# Side-chain preferences of a minibinder against carbon monoxide dehydrogenase

The target was carbon monoxide dehydrogenase from Thermoproteaceae.

Target sequence: MKELHYSGSFTVNKPPSDVVNFITDLPRAIICIPNIINYEVLSKDKARVRFRVDLGNEVPIAELRRVTTDAHIELVSASGNEIRYKVDGRAAGSTISISLVIKVEGVNNGSRINWDATANLGRLLQMIGRFVNIDSLVKSISEDTIKGFIGCLSK

Starting binder sequence: NPPDFFANFLEALYLIRQMAESPEGLRYLRRLFNDDEYLAEYFDEDDFQYEAIFKVALREVLEEKNQ

Predicted starting complex, target first:
């Protein structure tokens, strides 16, 4: 397993222009990511974020179930109703790079947001992934992030 | 900026323990610990601190398995 792929869609009761403006406003959008410990906005297109990852019940000591992860977020492009982000982070010292494509389209009472995330794992995580279900960890993080954005956009 | 040692160590411990549950996984882990050139293949040149943290976690788990 060399590359992880997740996608989904949701709707909000806001016009497409408002949705695009929110998603491309990195300083505003970044605070919607759940479990953020702190962040530093480096520019309108770049940020550094530290957030806590829940490792679940497989870790017997509760104090060790939540670990801190650092990531760099870059708004790569925003063209019309298509937004592209890149997220670069690490897990266990190995790199993980996420390419996120968001497409916003108008519907009767708002917008449909279609998102597509592709995660590329560093060599160590690729090898570990032959024995360990890394998919569920990446999926959980992706789902929590999307829930955070839905919450922010619904206000 | 240097790695967050504690967080990276715990992440490595978690993944290494999971991998060690299979005999094949354990063989890979023992090779990674005993063959520095093999371990280095999985880290970029600028990642020597991450490699070192991973090796400390690797030693911990392998010592657990030697009982």

All structures and binding outcomes described here were computational predictions, and none was measured experimentally.

## 1. E11M, E24F and Y50Q

In the starting baseline, binder E11 touched target V67 and A92 and hydrogen-bonded to T69 and the A92 backbone. Binder E24 paired with target R130 and touched F131, while binder Y50 lay against target R90 and G93. Replacing all three was computed to be unfavorable.

M11 reached target L55, A91 and A92, but F24 kept only F131 and Q50 only G93. The new packing probably failed to repay the lost polar interactions.

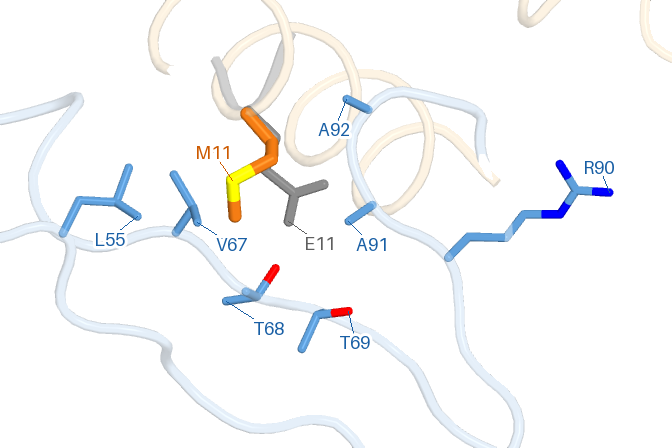
E11M near target L55, V67, T69 and A92, with the old side chain gray, the new one orange and target residues blue. The close-ups each come from a single predicted structure, whose polar contacts are dashed; a bond that most other predictions lack is treated as absent in the text.

## 2. Y14R and E24Y

Y14, on the binder's first helix, covered target L55 and V59, and E24, on its second, formed a salt bridge with target R130. The mutations were predicted to be severely damaging, and no reliable binding arrangement emerged. Placing a charge against aliphatic side chains may have contributed, as may losing the salt bridge.

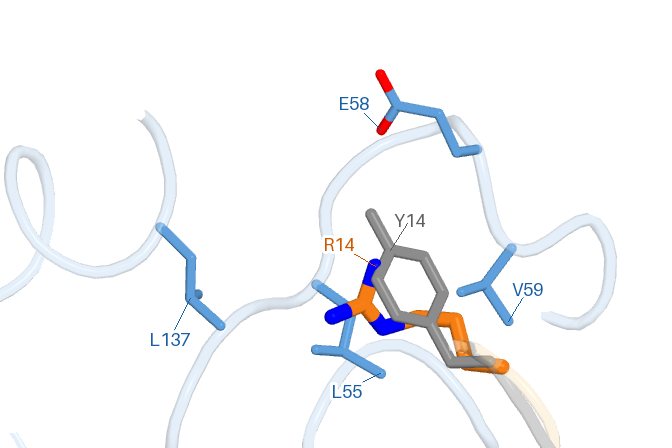
Y14R overlaid on the baseline pose, near target L55, E58 and V59.

## 3. E11W and G25Y

This step put large aromatics in place of binder E11, hydrogen-bonded to target T69 and A92, and binder G25, which grazed target F131. It was computed to be strongly unfavorable. The binder could not be placed with confidence, so crowding remained only a plausible explanation.

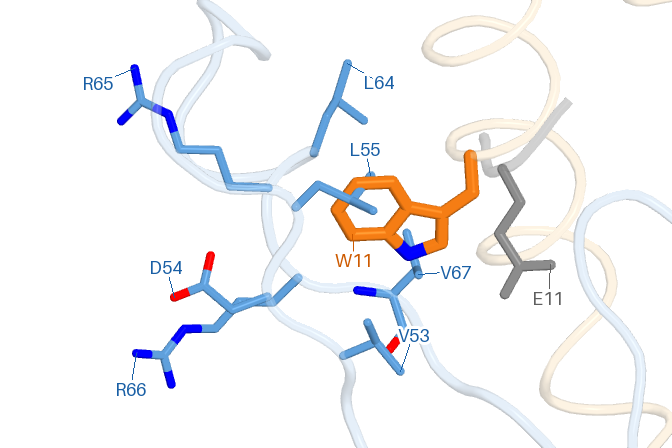
E11W overlaid on the baseline pose, near target L55, L64 and V67.

## 4. E11V, D44Y and Y50E

Binder E11 bonded to target T69 and A92, the binder's loop residue D44 paired with target R123, and its Y50 rested on target R90 and G93. Mutating them together was predicted to be highly damaging. No dependable complex resulted, perhaps because both native carboxylates and an aromatic contact disappeared at once.

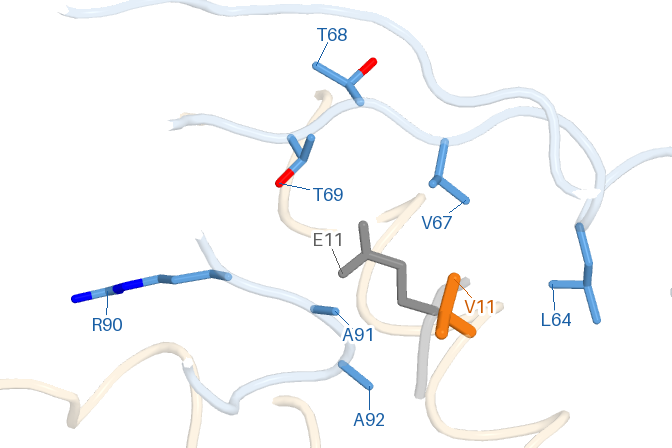
E11V beside target V67, T69 and A92.

## 5. Y28D and D47W

Binder Y28, on helix 2, touched target M127 and F131 and hydrogen-bonded to R130. Binder D47 formed a salt bridge with target R90. Their joint replacement was computed to be markedly unfavorable and left the binding geometry uncertain. Aspartate may have been too short at position 28, or the loop's charge pair may have mattered.

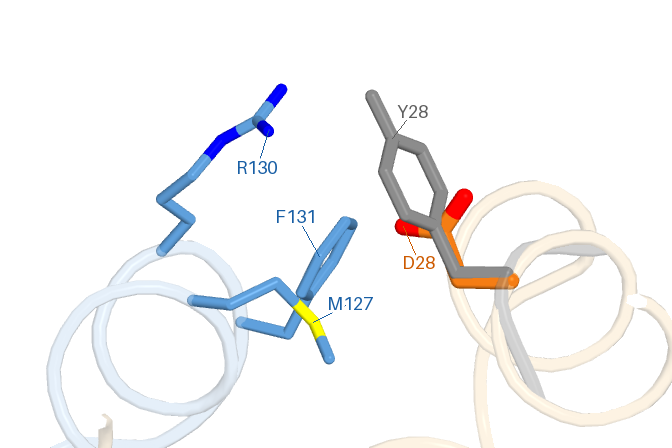
Y28D overlaid on the baseline pose, near target M127, R130 and F131.

## 6. L10A and Y28E

Binder L10 sat against target L64 and V67, and binder Y28 against target M127, R130 and F131. These mutations were predicted to be advantageous, and both entered the baseline.

A10 retained target L64, and E28 retained target F131. Reduced packing did not explain the gain, although a negative charge near target R130 could have helped. Glutamate reaches farther than the aspartate of step 5, but the accompanying mutations also differed.

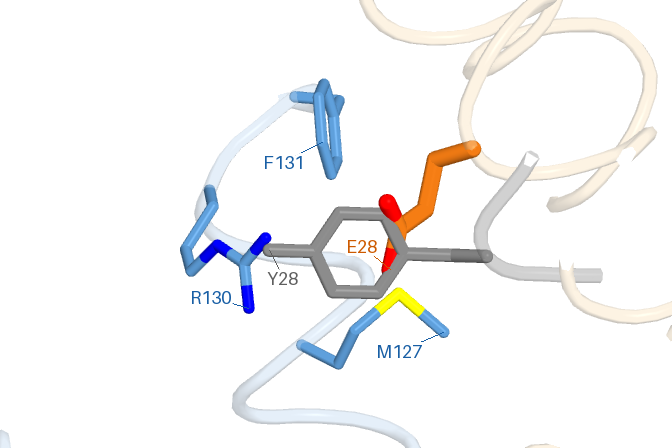
Y28E beside target M127, R130 and F131.

## 7. A12H, L13A and Y42R

Binder A12 and L13 only brushed target A92 and L64, respectively, whereas Y42, on binder helix 3, lay across target R123, L124 and M127. The combination was computed to be strongly unfavorable.

H12 met target G93, and A13 had no stable partner. R42 kept target L124 and M127 and gained a backbone hydrogen bond to L124, but no longer touched R123. Repulsion between the arginines was one possible cause.

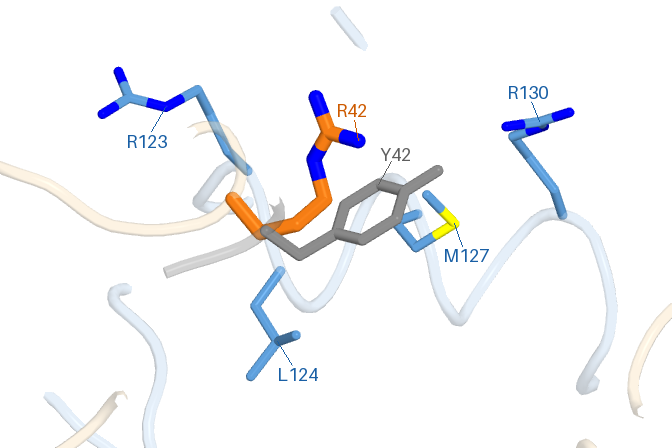
Y42R among target R123, L124 and M127.

## 8. N8A, L15F and E21K

Along binder helix 1, N8 hydrogen-bonded to the target G93 backbone, L15 touched target I128, and E21 lacked a consistent partner. Changing all three was computed to be favorable, and the variant became the baseline.

A8 lost the hydrogen bond, but F15 spanned target A92, L125 and I128, and K21 formed a salt bridge with target E58. Fuller hydrophobic packing, the new charge pair or both probably outweighed the loss.

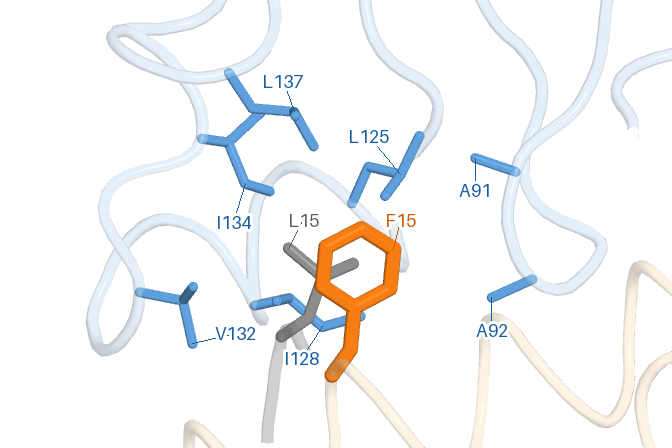
L15F among target A92, L125 and I128.

## 9. G25W and Y50S

Binder G25 lay at the edge of target F131, and Y50, on binder helix 4, covered target R90 and G93. This step was predicted to be severely damaging and yielded no trustworthy pose. Tryptophan may not have fitted the space left by glycine, while serine offered little to replace a ring.

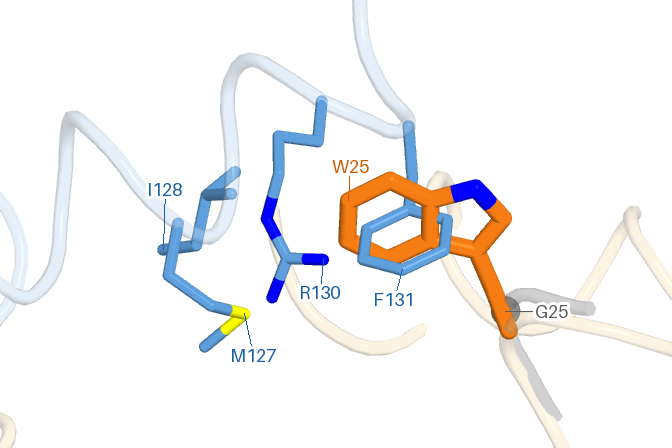
G25W overlaid on the baseline pose, near target M127 and F131.

## 10. E11L, R17P and F54L

Binder E11 contacted target V67, A91 and A92, bonding to the A92 backbone. Binder R17 had no regular partner, and binder F54 touched target L124. The mutations were computed to be highly unfavorable, with no reliable complex. Leucine cannot make the side-chain hydrogen bond, and proline may have disrupted helix 1.

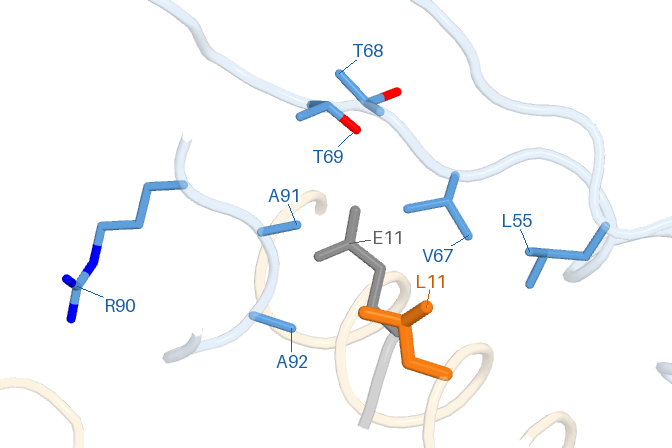
E11L beside target V67, A91 and A92.

## 11. A8F, E28Y and Y50E

Binder A8 skimmed target A92 and G93, binder E28 touched target F131 and by now paired with R130, and binder Y50 covered target R90 and G93. Replacing them was predicted to be strongly damaging.

F8 settled against target A92 and G93, and Y28 recovered its original contacts, but E50 made no lasting contact. Losing the salt bridge and the ring at position 50 may have outweighed the added packing.

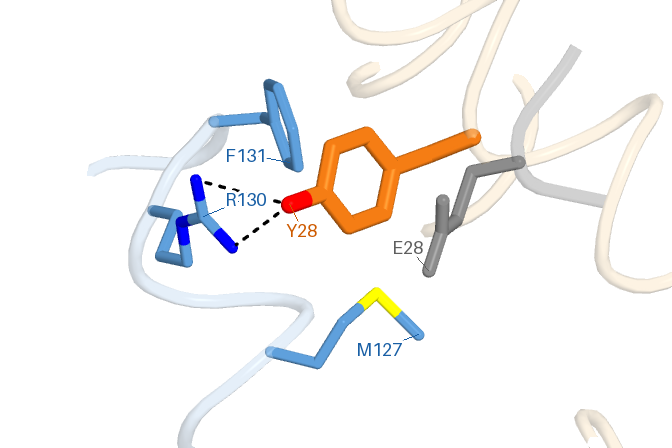
E28Y beside target M127, R130 and F131.

## 12. F15I, L32Q and E41N

Binder F15 engaged target A92, L125 and I128, binder L32 touched target M127, and the backbone of binder E41 bonded to target R123. The step was computed to be very unfavorable, and the binder's placement became uncertain. Reduced hydrophobic coverage at positions 15 and 32 was a plausible cause.

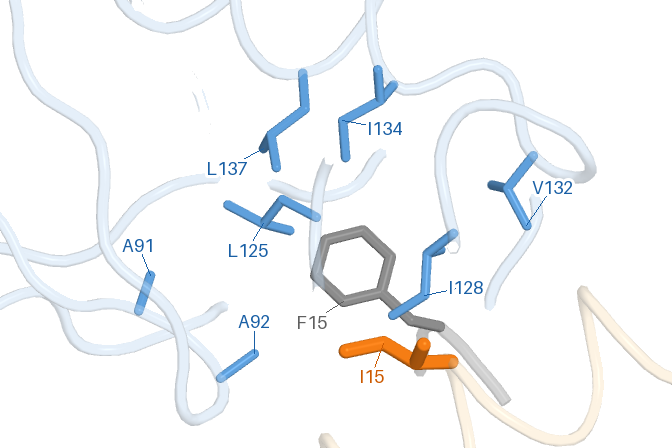
F15I among target A92, L125 and I128.

## 13. E24F, D44K and F54W

Binder E24, D44 and F54 contacted target F131, R123 and L124, respectively. Their mutations were predicted to be tolerated, with essentially no change, and were not carried forward.

F24 only grazed target F131, and K44 lost the salt bridge. W54, however, kept target L124, reached I128 and hydrogen-bonded to the A92 backbone. Elsewhere, binder D4 and F15 lost target R50 and L125, respectively. Gains and losses may have cancelled.

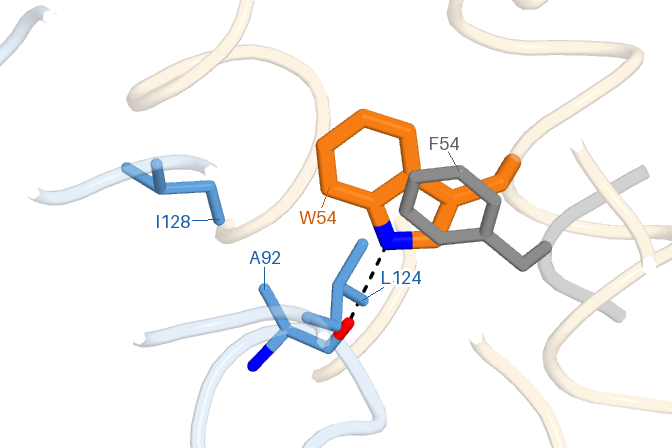
F54W beside target A92, L124 and I128.

## 14. D4R and Y14E

Binder D4 formed a salt bridge with target R50, while binder Y14 covered target L55, E58 and V59. Mutating both was computed to be unfavorable.

R4 merely brushed target T68 and D70, and E14 kept target E58 and V59 but lost L55. Placing an acid beside target E58, with less hydrophobic surface, probably contributed.

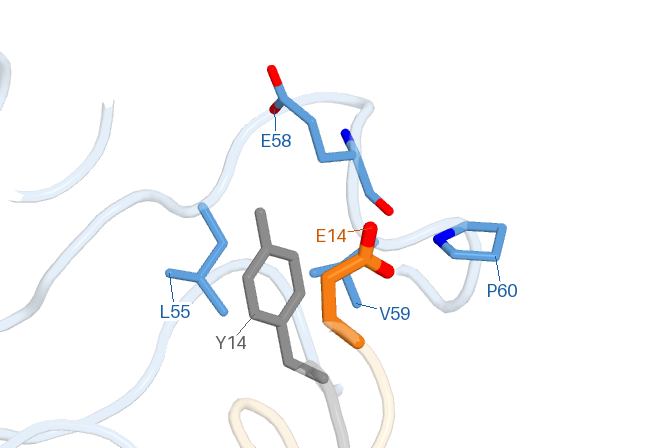
Y14E near target L55, E58 and V59.

## 15. D4E and Q18L

On binder helix 1, D4 paired with target R50 and Q18 touched target V132. The mutations were predicted to be advantageous and joined the baseline.

E4 had no persistent contact, whereas L18 met target E58 and V132. Binder F6 also gained target L64 and V67, and binder A8 gained target A92. Leucine plausibly suited the valine better, though improved seating of the helix could also have explained the result.

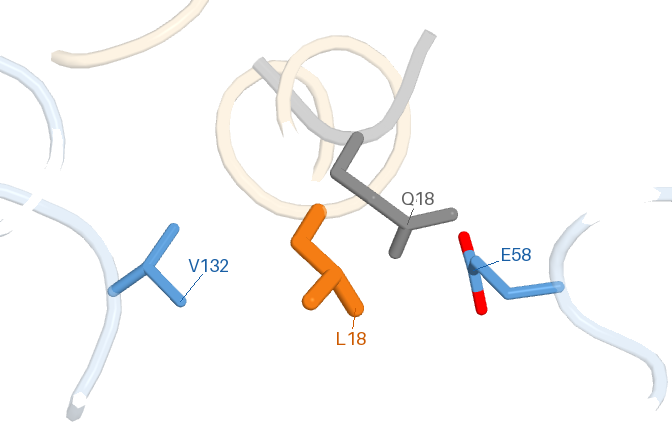
Q18L beside target E58 and V132.

## 16. Y14V, R27A and F33Y

Binder Y14 lay over target L55, E58 and V59, while R27 and F33, on binder helix 2, had no stable target partners. This combination was computed to be unfavorable.

V14 kept target L55 and V59 but lost E58, and A27 and Y33 remained unengaged. Binder F6 and A7 lost target V67, which binder E11 gained, and binder F9 lost target L64. The smaller side chain at position 14 may have let helix 1 shift.

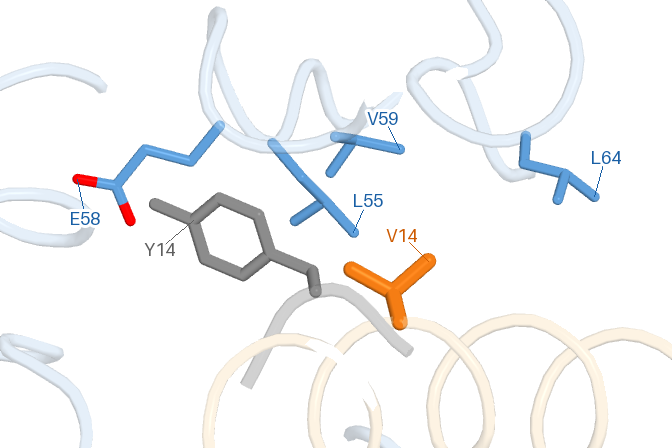
Y14V near target L55, E58, V59 and L64.

## The final design and the target's preferences

The best design came from step 15 and carried D4E, N8A, L10A, L15F, Q18L, E21K and Y28E. It was computed to be far more favorable than the start.

Final binder sequence: NPPEFFAAFAEALYFIRLMAKSPEGLRELRRLFNDDEYLAEYFDEDDFQYEAIFKVALREVLEEKNQ

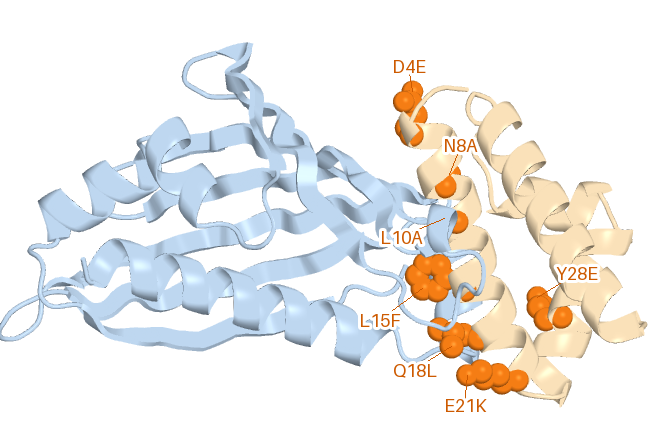
The final complex, with the target pale blue, the binder pale orange and side chains differing from the start as orange spheres.

On binder helix 1, the predictions favored hydrophobic side chains: Y14 over target L55 and V59, F15 against target A92, L125 and I128, and L18 beside target V132. Alanine sufficed at positions 8 and 10. Binder M19, L32, Y42 and F54 covered the target helix running through L124, M127 and F131, and binder Y50 laid its ring against target R90 and G93.

Around this packing, the favored design matched polar partners: binder E11 with the target A92 backbone, and binder K21, E28, D44 and D47 with target E58, R130, R123 and R90, respectively. The salt bridge at binder position 4 appeared dispensable, and losing the one at 44 was tolerated alongside E24F and F54W.

The predictions disfavored every variant that replaced binder E11, Y14 or Y50, or put a large aromatic at G25. They also disfavored variants with an acid at position 14, arginine at 42 or proline within helix 1. Because mutations always came in groups, these preferences were inferences from combinations, and no single substitution was isolated as the cause.